A minibinder against an Actinomycetes transcriptional activator

A protein surface that mixes charged, polar and oily groups poses a problem of sorting. Covering its hydrocarbon releases ordered water, but covering a charge or an amide is costly unless the binder supplies a partner in return. The site considered here, on a transcriptional activator from Actinomycetes, is such a surface, with arginines, leucines, an asparagine and a tyrosine on helices and with serines and a histidine in loops. All structures and all shifts in binding described here come from computation, not from experiment.

The target sequence, which may be one domain of the protein, is: MLIELELIARNVLLSSAGPDLVTEVWACRMLAARTPGYRSRLVGALLRLERVTDSPAAALRLAEEAVANARQIDPVHDHHATDLLIWALHALQGRLFAVDRTAEGLAARQEIIARYHPGLHTAVRCRVTACYADREQPPVADWAATSTRS

The starting binder, 91 residues long, is: MSEEEEIILSIRAIEEDKVRGSLEYGNLVHEFTLKGKKEDLKDKEKIKELAKKAVEQFKEKFGLEDVEIKNIKGEFIYADEEVIDTIELEL

Here is the predicted structure of the unmutated complex.
Amino acid sequence: MLIELELIARNVLLSSAGPDLVTEVWACRMLAARTPGYRSRLVGALLRLERVTDSPAAALRLAEEAVANARQIDPVHDHHATDLLIWALHALQGRLFAVDRTAEGLAARQEIIARYHPGLHTAVRCRVTACYADREQPPVADWAATSTRS
Amino acid sequence: MSEEEEIILSIRAIEEDKVRGSLEYGNLVHEFTLKGKKEDLKDKEKIKELAKKAVEQFKEKFGLEDVEIKNIKGEFIYADEEVIDTIELEL
Repeated sequence: MLIELELIARNVLLSSAGPDLVTEVWACRMLAARTPGYRSRLVGALLRLERVTDSPAAALRLAEEAVANARQIDPVHDHHATDLLIWALHALQGRLFAVDRTAEGLAARQEIIARYHPGLHTAVRCRVTACYADREQPPVADWAATSTRS
Repeated sequence: MSEEEEIILSIRAIEEDKVRGSLEYGNLVHEFTLKGKKEDLKDKEKIKELAKKAVEQFKEKFGLEDVEIKNIKGEFIYADEEVIDTIELEL
């Protein structure tokens, strides 16, 4: 049985102009509650919204939600699951550094390094994971650049 | 139809020659864009053609080529007017 809110959420996601980011996150949250297949789109939407969120605390919460949802994506059914998790962890580390939670940010970075597999993640697929593609040591690249506000 | 899973197909015209849709089956979602006209969404036989293409893509994406999908309960959304209709399709 289809509920009215799920029907509205699907209609929103299929609109020709596409939903704005806040509306897309809402629709994906609504659908993912019963239909886990929407979690991949939810992660992407959360991370796009995070990039344009001015409040450091709100942006950090969005990155945290993105990581939590990415961990629940079934990699058997979505071959991009690891790329999405790496993307979410990258956002999280940047937001943690931005609020001076450096130890937690470094822990997120170590998880990215542990999960990255050369040849499985293409540079075109994820510009952020390309920063880690050729590392025994990640570049010292300014994390502010990877968490830029614009 | 699969055993306990409701199949939901939602289709919306997004341009003169494109339709966008989603196919939900159990925990799986396939989002797609296909060639099609908004007038096709008023024609049940054209909707069946679009549904067959969406099902083929779904099966390929999730490795379900051996699974038989013959019946879909569909939601159909006509672009610009947001007409919503529920019909059953036999593929």

The binder meets the target mainly through its beta strands. Each round is compared with the parent sequence, meaning the best design up to that point, and mutations are always in the binder.

The first round changes R to Q at position 12 and I to Y at position 14, both in the first strand. R12 hydrogen-bonds to target N11, including its backbone, and lies against target L14 and S15, while I14 rests on target S16. The pair is predicted to weaken binding and is not kept. Q12 preserves the hydrogen bonds and the L14 contact but loses S15, and Y14 still rests on S16. The shorter reach of glutamine may matter, although this round cannot separate the two mutations.

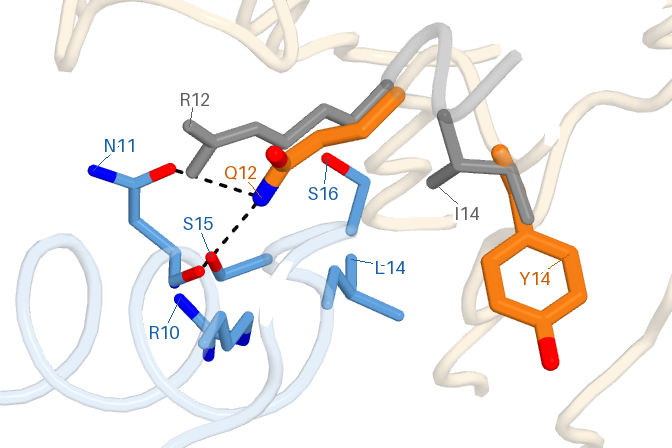
R to Q at position 12 and I to Y at position 14 near target N11, L14, S15 and S16, with old side chains gray, new ones orange and target residues blue. Each close-up shows one of several predicted models, with close polar atoms joined by dashes; some don't hold up in repeat predictions, and the text doesn't count them.

Next comes V to A at position 29, in the third strand, where the valine sits against target G37 and Y38. The modelled interaction gets much weaker, and the parent sequence stands. No reliable bound arrangement emerges. Glycine has no side chain, so the branched valine probably fills space over G37 that a lone methyl group cannot.

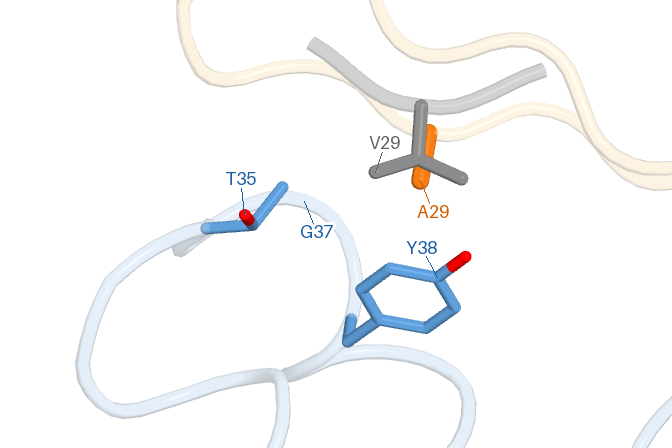
V to A at position 29, with target T35, G37 and Y38.

In the binder's second helix, F62 lies against target H77. With F to L at position 62, predicted binding is reduced, so phenylalanine stays. The leucine only grazes H77, which suggests that the broad aromatic ring covers the histidine better than a shorter, branched side chain does.

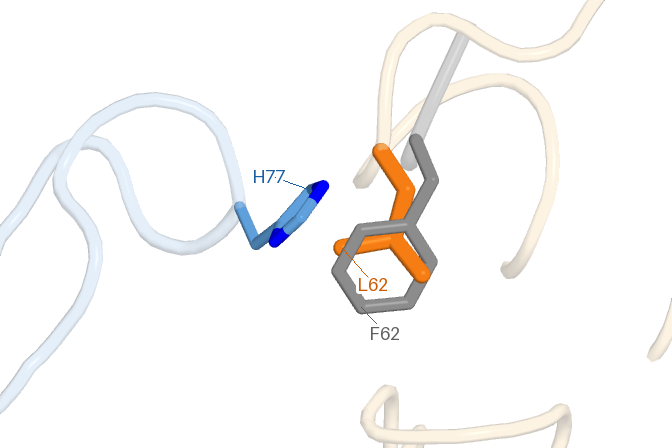
F to L at position 62, beside target H77.

The following round makes Y to F at position 78, in the fourth strand, where the tyrosine has no consistent contact with the target. The predicted effect is positive, and the variant becomes the parent sequence. F78 settles against target N11. The two residues differ only by a hydroxyl, which is costly to strip of water, so its removal plausibly lets the ring move into the interface.

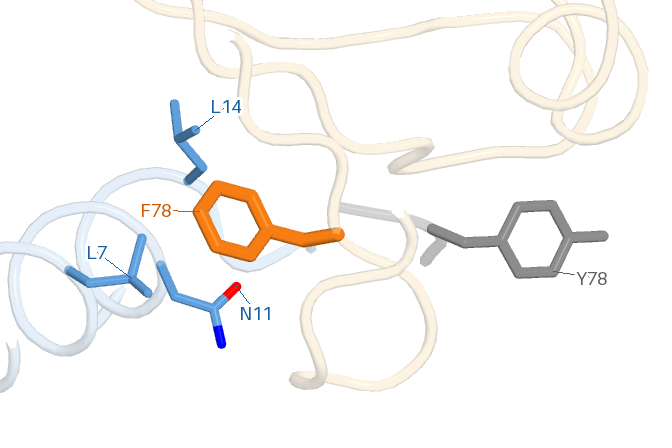
Y to F at position 78, with target L7, N11 and L14.

R to Q at position 12 now appears by itself, replacing the arginine that bonds to target N11 and spans L14 and S15. It scores below the parent sequence and is dropped. The glutamine keeps a hydrogen bond to N11 and touches L14, but loses S15 and the bond to the N11 backbone. This mutation is thus unfavorable even without the tyrosine at position 14, perhaps because it covers less of the surface.

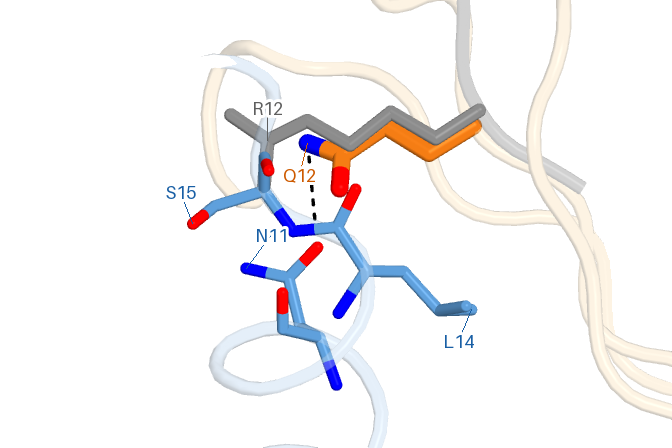
R to Q at position 12, with target N11, L14 and S15.

Another round makes R to I at position 12, removing the same contacts of arginine with target N11, L14 and S15. Predicted binding is sharply reduced, the complex cannot be modelled with confidence, and R12 remains. Isoleucine is short and has no polar tip. Arginine, glutamine and isoleucine together suggest that reach and polarity both help here in this parent sequence.

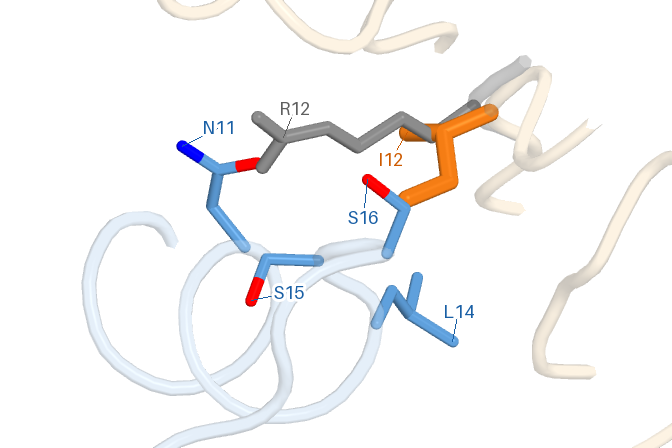
R to I at position 12, with target N11, L14, S15 and S16.

The next variant combines I to T at position 11 with E to L at position 24. Binder I11 only brushes target L14, whereas E24, in the second strand, forms a salt bridge with target R10 and both hydrogen-bonds to and lies against target Y38. The modelled interaction gets weaker, and neither mutation is adopted. T11 has no lasting contact, L24 merely rests on R10, and binder E75 picks up a salt bridge to that arginine. Loss of the carboxylate at position 24 is a likely cause, though it is not isolated here.

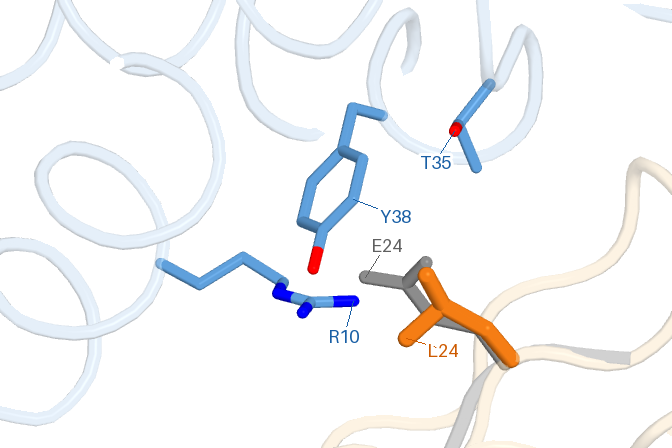
E to L at position 24, with target R10, T35 and Y38.

Two charges are then reversed together, by E to R at position 31 and E to R at position 82. E31 forms a salt bridge with target R41. E82, which hydrogen-bonds to target N11 in the starting design, has no regular partner in this parent sequence. The predicted effect is negative, and both glutamates stay. The binder takes up a different position, in which neither arginine holds a contact. Repulsion between binder R31 and target R41 could contribute, but the share of each mutation is unknown.

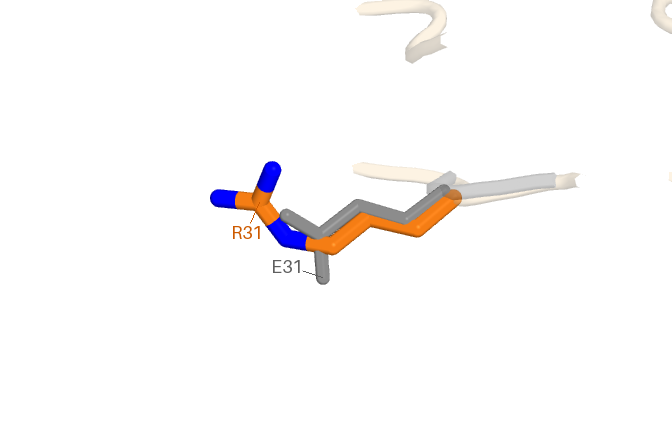
E to R at position 31, with the old binder laid onto the new pose and no target residue near enough to draw.

In the second strand, binder S22 makes only glancing contact with target L14 and Y38. S to K at position 22 is predicted to weaken binding greatly and is set aside. The model finds no dependable complex. A likely reason is that lysine brings a positive charge among nonpolar side chains and close to target R10.

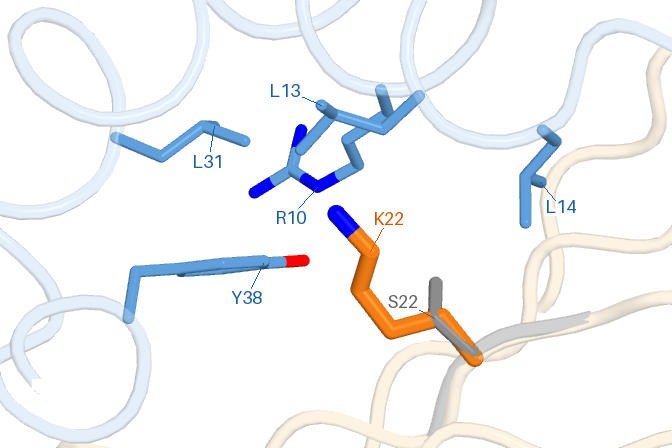
S to K at position 22, with the variant laid onto the earlier design's pose and target R10, L13, L14, L31 and Y38 drawn.

E to L at position 24 is next tried alone, replacing the glutamate that links target R10 and Y38. The variant scores far below the parent sequence, which is retained, and yields no trustworthy bound structure. Leucine can neither balance the arginine's charge nor accept a hydrogen bond from the tyrosine, which probably accounts for the loss. It is unclear why the penalty is milder when threonine occupies position 11.

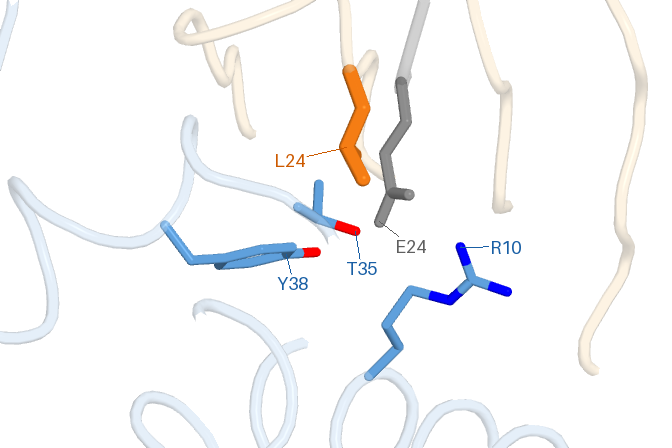
E to L at position 24, with target R10, T35 and Y38.

Binder L28, in the third strand, leans on target H77. After L to S at position 28, predicted binding is essentially unchanged, and leucine is kept. The serine hydrogen-bonds to H77. Elsewhere, binder E75 gains contact with target L7 and a salt bridge with R10, and binder I77 meets target N11. Histidine offers both a flat face and polar nitrogens, so one kind of contact may simply substitute for another.

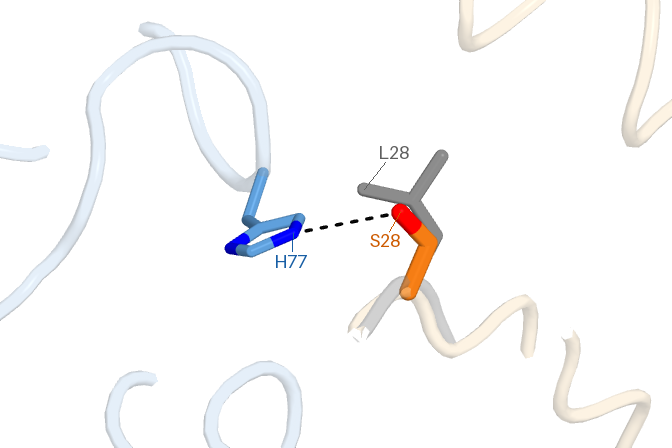
L to S at position 28, beside target H77.

The next mutation is S to I at position 22, again replacing the serine that just skims target L14 and Y38. This is predicted to strengthen binding and is carried forward. The isoleucine nestles among target R10, L13, L14 and Y38, although binder R12 loses its hydrogen bond to the N11 backbone. The spot appears to be a hydrophobic hollow that serine underfills and that a charged lysine cannot occupy comfortably.

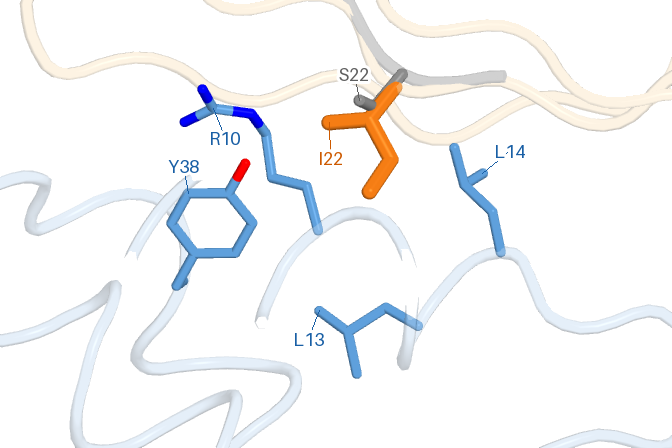
S to I at position 22, with target R10, L13, L14 and Y38.

E to V at position 75 alters a fourth-strand residue that has no stable target contact in the parent sequence. Predicted binding is improved, and the valine is kept. It has no stable contact either, but binder L28 now meets target V76, F78 meets target R10, and the backbone of binder D80 hydrogen-bonds to target N11. The effect seems indirect. Valine favors beta structure and may help seat the strand, but the contacts do not establish this.

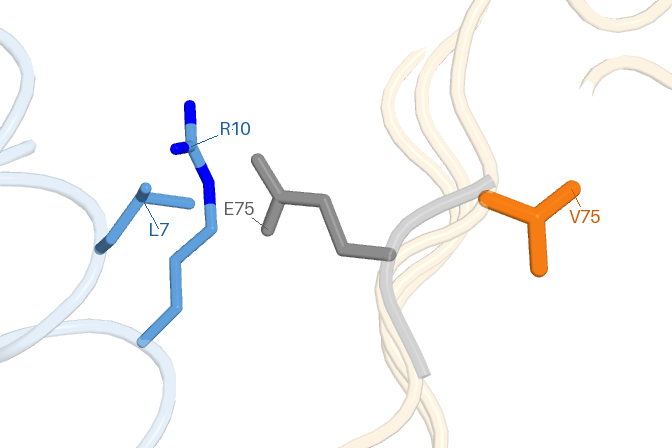
E to V at position 75, with target L7 and R10.

Binder R20, in the second strand, lies on target L14 and hydrogen-bonds to the backbone of S15. With R to K at position 20, the variant scores about level with the parent sequence, so arginine stays. Lysine reproduces both interactions, while binder L28 loses touch with target V76. A long hydrocarbon stem ending in a hydrogen-bond donor seems sufficient here.

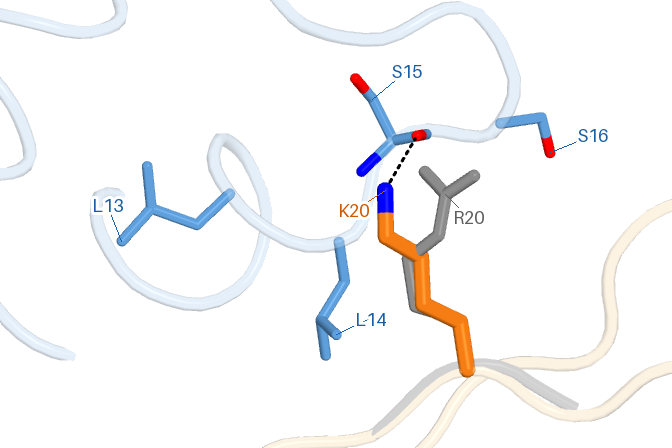
R to K at position 20, with target L13, L14, S15 and S16.

The next round pairs I to V at position 7 with F to M at position 78. Binder I7 has no persistent target contact, while F78 by now touches target L7, R10, N11 and L14. The modelled interaction gets stronger, and both mutations enter the parent sequence. V7 remains out of contact, and M78 touches R10 and N11. The hydrogen bonds from binder R12 and D80 to target N11 disappear, and one from the backbone of binder E82 appears. Flexible methionine may let this region settle differently, but the gain cannot be assigned to either mutation.

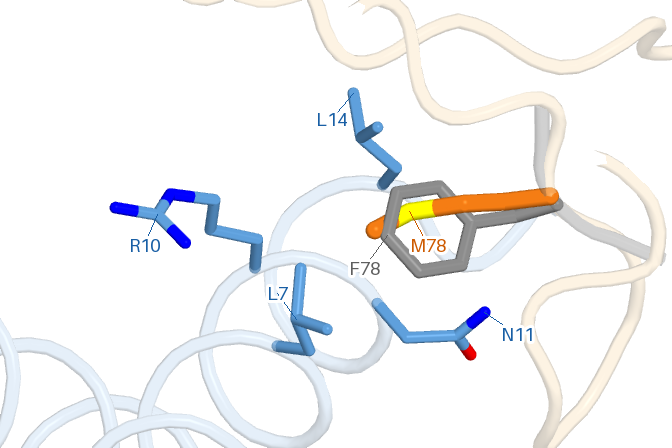
F to M at position 78, with target L7, R10, N11 and L14.

F to M at position 76 replaces a fourth-strand ring that rests on target L7. The predicted effect is negative, and F76 is retained. Methionine reaches both L7 and R10, yet the backbone hydrogen bond from binder E82 to target N11 is lost. The rigid ring may help hold the neighboring backbone in place, and touching more residues need not mean a better fit.

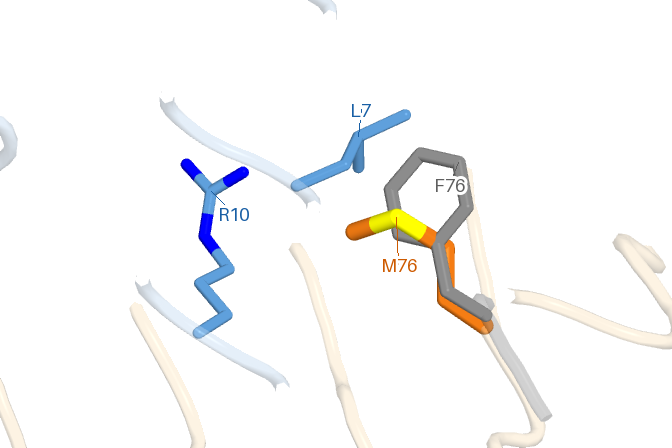
F to M at position 76, with target L7 and R10.

The best design overall carries I to V at position 7, S to I at position 22, E to V at position 75 and, by way of phenylalanine, Y to M at position 78. Its interface is modelled with confidence, and it is predicted to bind far more strongly than the starting design.

Its sequence is: MSEEEEVILSIRAIEEDKVRGILEYGNLVHEFTLKGKKEDLKDKEKIKELAKKAVEQFKEKFGLEDVEIKNIKGVFIMADEEVIDTIELEL

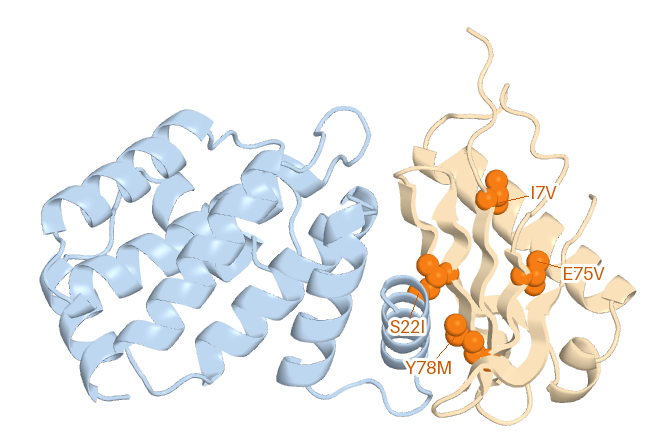
The whole final complex, with the target pale blue, the binder pale orange and the side chains that differ from the start as orange spheres.

The predictions favor a binder that fills this target's nonpolar patches and pairs its charges. At the center, they call for a branched hydrophobic residue at position 22 against target L13, L14 and Y38, valine at position 29 over G37 and Y38, and glutamate at position 24 to engage R10 and Y38. Glutamate at position 31, opposite target R41, is also worth keeping, though it is never changed alone. Aromatic rings are preferred at position 62 against target H77 and at position 76 against L7, along with a nonpolar side chain at position 78 and valine over glutamate at position 75.

Around that center, arginine is the best residue tried at position 12, although in the final model it only lies on target L14, and N11 is hydrogen-bonded by the backbone of binder A79, E81 and E82. Position 20 accepts arginine or lysine, and position 28 leucine or serine. The changes most strongly disfavored in the predictions are a positive charge at position 22, loss of the carboxylate at position 24, a smaller side chain at position 29 and a short, nonpolar one at position 12.